Scientist: The target is a YybH family protein from Pseudonocardiaceae: MTTIGAVSAPPDFLAILDRVAVALDAIVAGDPGPYAALWADIDDVTLYGAWGTTERGHERVTRTFTWVASRFSDGTMEPPEYTVVVVSGGLGLTVGVERGVARVDGGPLQPITLRVTHGFRLLDGRWWLTHRHADHPPVDQRTL

The starting binder is a nanobody: EVQLVESGGGLVQAGGSLRLSCVASGITISNKIMAWYRQPPGNERDWVATIYGDITNYADSVKGRFTVSRDNAKNTLYLQMNSLEPEDTATYYCWDYRNNIWGQGTLVTVSS

Co-folded model of the target and the binder:
């Protein structure tokens, strides 16, 4: 379920965002499959992951998410909190925060907070993920 | 046409073992994420295991008891299930996430 308030976007794009929410929940439970299924099978997909991974191409991106999922267990994710949802032509962009909890490498349940940008392309009548950039938010230097 | 066909299910006593097979046709599974799911009677499908290359991962409820593997020459995915418990009773499915293709399932019944 996607909680994006009164954002105006095409129904088929909103449907892919609902699938993103389900897929992120699966990742933190250890299952990479639903998320990997959202990525376009093309060379110019990219991942700049929160654990420092840098990948280009469908094979590399999906292999890395398989590894990411293997580190998680017992997790749940809230629906992403979107601050930007923009669709223009065949391009989509979301910017938001992903929050949840999970065990990492079998450790204690710990909070997850990531700032995330996703890029999407409309290819052959269907929306696909083509870019993810995420970080663990640092302390805002202005508040120090 | 892409098809996945599961086999190897049956009735087994608690503590027993079974090996499930999923034969793929129309796709090559050697370099793809493949997964096993199970659907207990009256419940939704639950994730069991994933394999991609040399990376495997398991649901906590089966970790240590189940092993996913593949034979690339036979284009076949396996699930070795040891120390079976009555709670493992379910229809087991293999899944190809890329094409969103499910097999027809194979029933595993674990009796006390």

Which part of the target concerns us?

Colleague: A mostly helical surface. One side includes Gly30, Asp31, Pro32, Gly33, Pro34, Ala36 and Ala37; the other includes His58, Glu59, Thr62, Arg63, Thr66, Trp67 and Ser70. Both chains are numbered sequentially, without an antibody scheme. Every structure and binding effect here is a computed, presumably reasonable guess, not a measurement.

Scientist: Is changing the binder's asparagine 31 to glycine, in CDR1, expected to increase affinity?

Colleague: No, a decrease is expected. Neither this variant nor the starting design has a reliable placement on the target, so contacts cannot explain it. The starting design remains the incumbent, our best so far and the basis for the next variant.

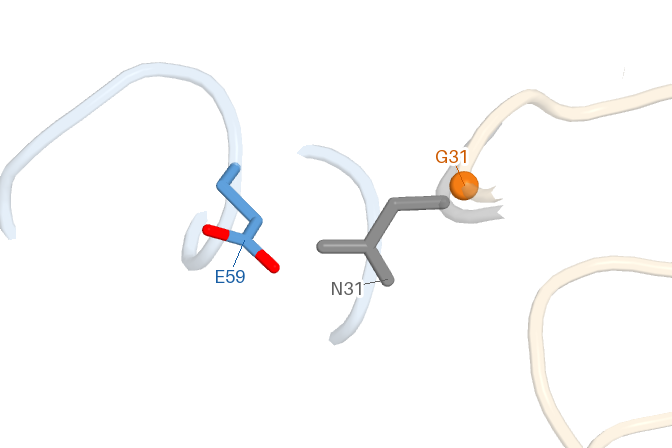
Binder asparagine 31 to glycine with target Glu59, the old side chain in gray, the new in orange and the target in blue. Each close-up shows one of several predicted models, with close polar atoms joined by dashes; some don't hold up in repeat predictions, and the text doesn't count them.

Scientist: Do asparagine 57 to aspartate in CDR2 and arginine 98 to proline in CDR3 together make it a weaker binder?

Colleague: Yes, it is predicted to be weaker, and both are dropped. They make the binder more negative and restrict the CDR3 backbone, but its position is still uncertain, so the cause is unclear.

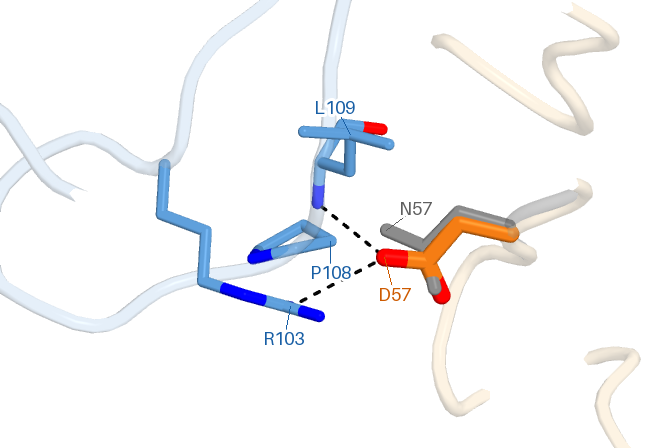
Binder asparagine 57 to aspartate, with the old binder laid onto the new pose, and target Arg103, Pro108 and Leu109.

Scientist: How would you classify asparagine 57 to alanine alone: affinity-enhancing, affinity-reducing or neutral?

Colleague: Affinity-reducing, as modelled, so the incumbent stays. The binder trades a hydrogen-bonding amide for a methyl group, again with no dependable interface to interpret.

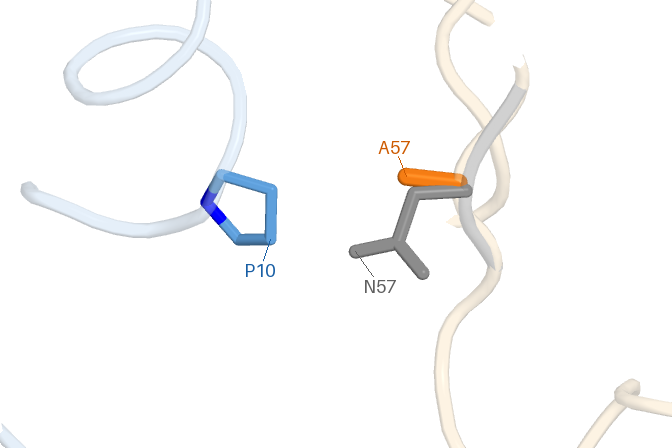
Binder asparagine 57 to alanine, with the old binder laid onto the new pose, and target Pro10.

Scientist: If you tried tyrosine 52 to aspartate in CDR2, what would you anticipate?

Colleague: A large improvement in predicted binding. The nanobody now takes up a definite position, with its Asp52 lying against target Arg63 and Thr66, forming a salt bridge to the first and a hydrogen bond to the second. A short carboxylate seems to suit this neighboring positive charge and hydroxyl much better than a bulky ring does. This becomes the incumbent.

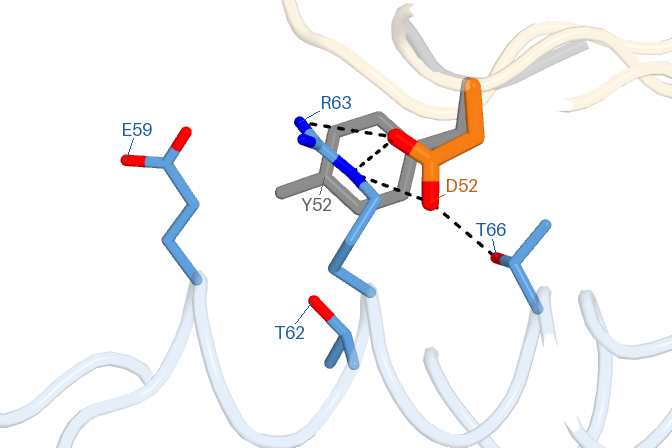
Binder tyrosine 52 to aspartate, with target Glu59, Thr62, Arg63 and Thr66.

Scientist: Are threonine 50 to valine in CDR2 and tryptophan 95 to leucine in CDR3 expected to increase affinity?

Colleague: No, a large decrease is expected, and neither is kept. In the incumbent, Thr50 rests against target Pro32 and Trp95 covers target Gly33; the variant has no trustworthy placement. Glycine leaves backbone exposed, which a broad ring may cover better than leucine, but losing the threonine hydroxyl could also matter.

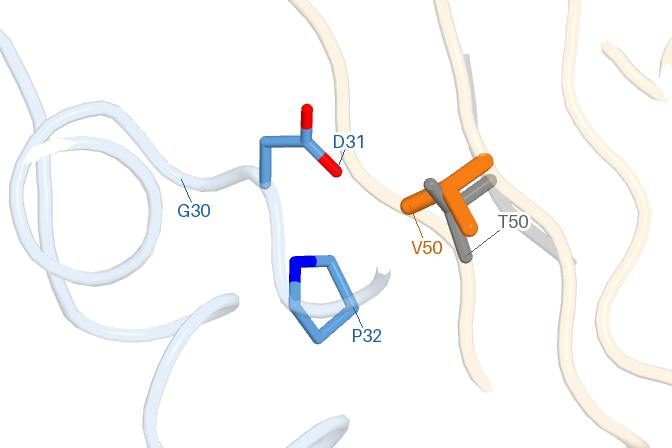
Binder threonine 50 to valine, with target Gly30, Asp31 and Pro32.

Scientist: Do aspartate 52 to glutamate and asparagine 57 to proline weaken the binder?

Colleague: Yes, greatly, by prediction, so the incumbent stands. Its Asp52 holds target Arg63 and Thr66, while its Asn57 hydrogen-bonds to the backbone of target Gly30 and touches Ser70. With both changed, the binder no longer docks convincingly. Glutamate carries the charge farther out, and proline removes the amide and constrains the backbone. Either could be responsible.

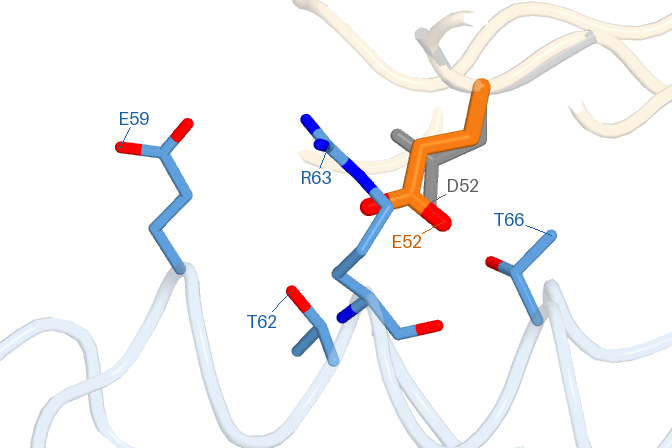
Binder aspartate 52 to glutamate, laid onto the earlier design's pose, with target Glu59, Thr62, Arg63 and Thr66.

Scientist: Classify the variant combining asparagine 31 to glycine with asparagine 100 to aspartate, in CDR3.

Colleague: Affinity-enhancing in the prediction, and both changes join Asp52 in the incumbent. Binder position 31 hydrogen-bonds to target Arg63 through its backbone before and after, so that bond needs no side chain. Position 100 has no persistent target contact either way. The contacts do not explain the gain, and neither change can be credited alone. Glycine 31 fares worse in the starting design, but there both aspartates are absent.

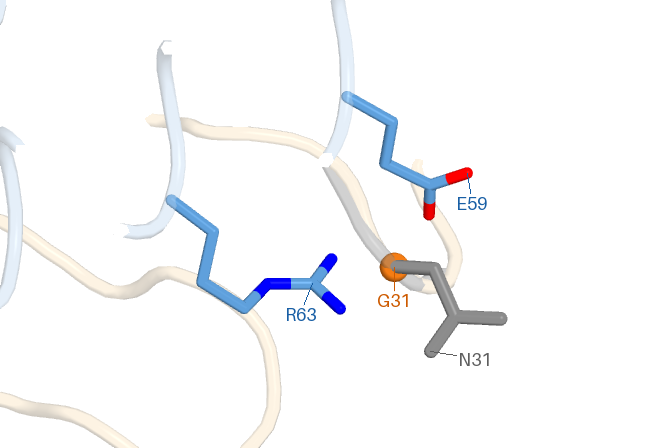
Binder asparagine 31 to glycine, with target Glu59 and Arg63.

Scientist: What would you anticipate from tyrosine 97 to glutamate with arginine 98 to leucine, both in CDR3?

Colleague: A steep decline in computed binding, so both are discarded. The incumbent's Tyr97 lies against target Ala36, Ala37 and His58, and its Arg98 also meets His58. The variant cannot be placed with confidence. A carboxylate is probably a poor cover for alanine methyl groups, and a more negative loop may be unwelcome near target Asp41, though the two changes cannot be separated.

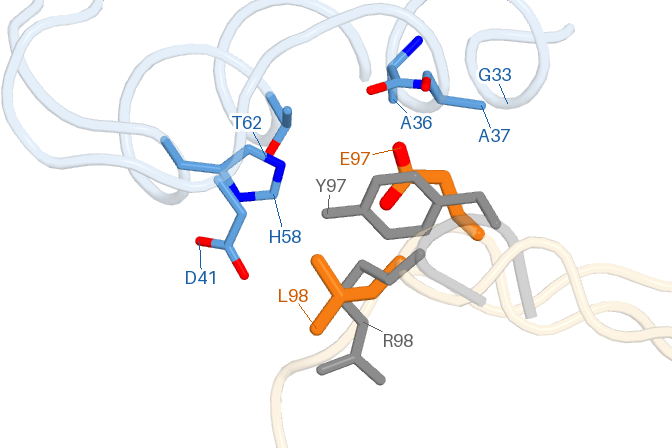
Binder tyrosine 97 to glutamate and arginine 98 to leucine, laid onto the earlier design's pose, with target Gly33, Ala36, Ala37, Asp41, His58 and Thr62.

Scientist: Should we expect higher affinity from glycine 31 to tyrosine with aspartate 52 to isoleucine?

Colleague: No, much lower affinity is expected, and the incumbent holds. Binder Tyr31 loses the backbone bond to target Arg63 and finds no lasting partner. Binder Ile52 touches target Pro32, giving up the salt bridge and hydrogen bond to Arg63 and Thr66. The nanobody shifts: its Ile33 gains target Gly33, Ala36 and Ala37, while its Ile55, Trp95 and Tyr97 lose target Trp67, Gly33 and Ala36, respectively. The new nonpolar contacts apparently cannot replace what is lost.

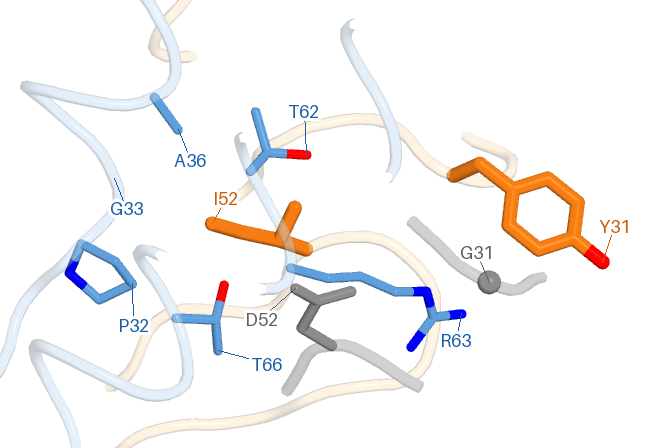
Binder aspartate 52 to isoleucine and glycine 31 to tyrosine, with target Pro32, Gly33, Ala36, Thr62, Arg63 and Thr66.

Scientist: Does isoleucine 55 to asparagine, in CDR2, make this a weaker binder?

Colleague: Yes, far weaker as modelled, so Ile55 stays. It nestles against target Thr66 and Trp67, whereas asparagine keeps only Thr66. The two side chains are of roughly similar size, which suggests that the tryptophan needs a hydrophobic partner.

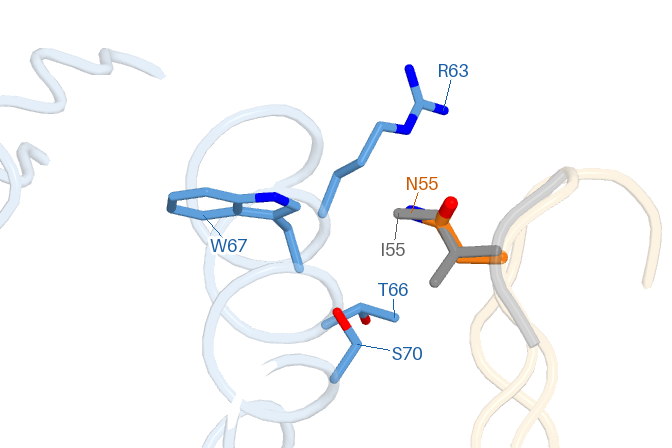
Binder isoleucine 55 to asparagine, with target Arg63, Thr66, Trp67 and Ser70.

Scientist: Is isoleucine 33 to leucine, in CDR1, enhancing, reducing or neutral?

Colleague: It is predicted to enhance affinity, and Leu33 enters the incumbent. The isoleucine contacts target Thr62, while the leucine meets target Pro32 instead. Moving the branch one carbon outward preserves size and hydrophobicity, so the gain plausibly comes from a better fit against the nonpolar proline ring.

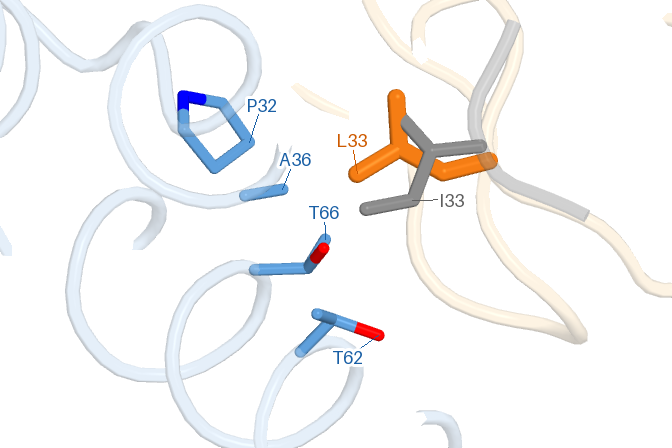
Binder isoleucine 33 to leucine, with target Pro32, Ala36, Thr62 and Thr66.

Scientist: If you tried asparagine 57 to aspartate by itself, what would you anticipate?

Colleague: A large predicted decline, so Asn57 is retained. It bonds to the backbone of target Gly30 and leans on Ser70; with aspartate, the binder's placement becomes uncertain. Aspartate has nearly the same shape, but its side chain cannot donate a hydrogen bond to a backbone carbonyl. That is a likely cause, perhaps along with repulsion from target Asp31.

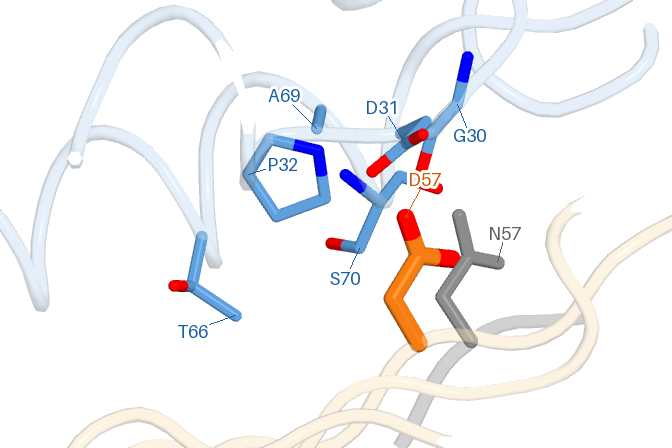
Binder asparagine 57 to aspartate, with target Gly30, Asp31, Pro32, Thr66, Ala69 and Ser70.

Scientist: Is aspartate 52 to leucine expected to increase affinity?

Colleague: No, a sharp decrease is expected, and the incumbent stays. Leucine touches target Thr62, Arg63 and Thr66 but makes neither the salt bridge nor the hydrogen bond. The bonds from binder Gly31 to target Arg63 and binder Tyr97 to target His58 also go, and binder Asp60 comes near the similarly charged target Asp74. Filling the space seems insufficient without the polar pairing.

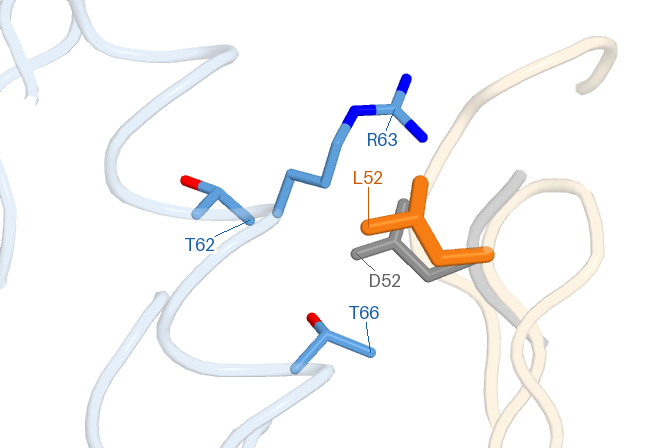
Binder aspartate 52 to leucine, with target Thr62, Arg63 and Thr66.

Scientist: Does changing aspartate 52 to tyrosine, the original residue, weaken the incumbent?

Colleague: Yes, predicted binding is much weaker, so the change is rejected. The ring lies along target Thr62, Arg63 and Thr66 and hydrogen-bonds to Thr62, but aspartate's salt bridge and bond to Thr66 are gone. As with leucine, binder Gly31 and Tyr97 lose their bonds to target Arg63 and His58, although Tyr97 now rests against that histidine, and binder Asp60 approaches target Asp74. The other retained changes evidently do not make Asp52 dispensable.

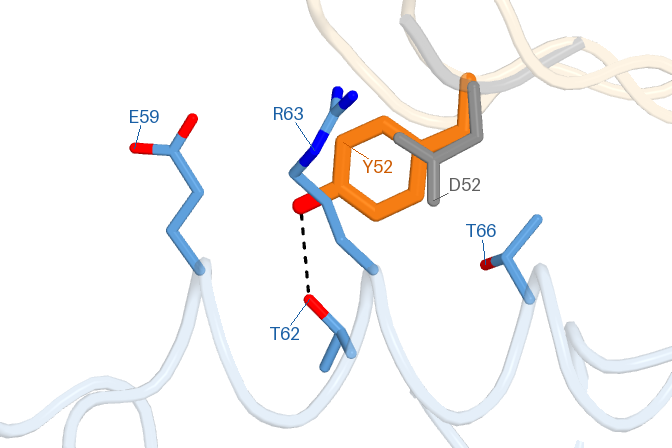
Binder aspartate 52 to tyrosine, with target Glu59, Thr62, Arg63 and Thr66.

Scientist: Classify aspartate 52 to glutamate combined with glycine 53 to tyrosine, its CDR2 neighbor.

Colleague: Strongly affinity-reducing, as computed, and neither is kept. Binder Glu52 still touches target Arg63 and hydrogen-bonds to Thr66, but lacks the salt bridge. Binder Gly53 only grazes Arg63, whereas Tyr53 presses against it and bonds to target Glu59. Binder Asn57 gains a bond to the backbone of target Ala69, and binder Tyr97 gains contact with target Thr62, yet binder Gly31 loses its bond to Arg63. Precise pairing with that arginine may outweigh the added contacts, though either change could be what disturbs it.

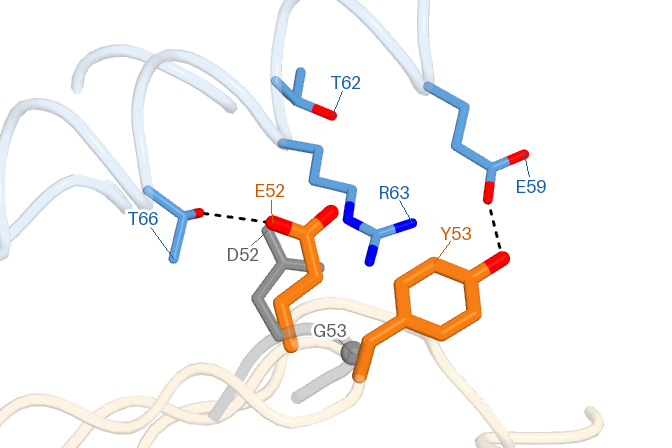
Binder aspartate 52 to glutamate and glycine 53 to tyrosine, with target Glu59, Thr62, Arg63 and Thr66.

Scientist: Which design is best overall?

Colleague: The one carrying asparagine 31 to glycine, isoleucine 33 to leucine, tyrosine 52 to aspartate and asparagine 100 to aspartate. It is predicted to bind far better than the starting design, with a confidently modelled interface. Its sequence is: EVQLVESGGGLVQAGGSLRLSCVASGITISGKLMAWYRQPPGNERDWVATIDGDITNYADSVKGRFTVSRDNAKNTLYLQMNSLEPEDTATYYCWDYRNDIWGQGTLVTVSS

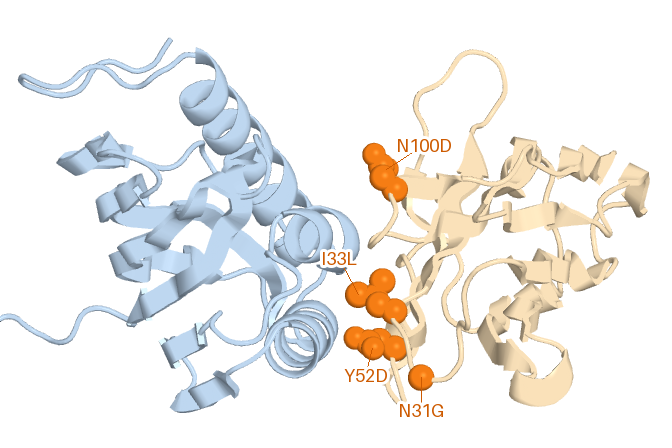
The final complex, with the target in pale blue, the binder in pale orange and side chains that differ from the start as orange spheres.

Scientist: So what does this target want from a binder?

Colleague: The predictions favor, above all, a short acidic side chain at binder position 52, paired with target Arg63 and Thr66, with the backbone of binder Gly31 also holding that arginine. They favor an amide at binder position 57 for the backbone of target Gly30, a hydrophobic isoleucine at 55 for target Trp67, and leucine at 33 for target Pro32, which binder Thr50 also touches.

In the modelled CDR3, Trp95 covers target Gly33, Pro34 and Ala37; Tyr97 lies over target Ala36 and Ala37 and hydrogen-bonds to His58 and Thr62; and Arg98 forms a salt bridge with target Asp41. These three and Thr50 are changed only in pairs, so their individual importance is less certain. Framework Tyr37 bonds to target Asp31 and framework Trp47 meets target Gly30 and Asp31, though neither is varied.

The predictions disfavor leucine or tyrosine at binder position 52, asparagine at 55 and aspartate at 57. They also disfavor the paired changes that lengthen the acid at 52 or strip an aromatic ring from 95 or 97.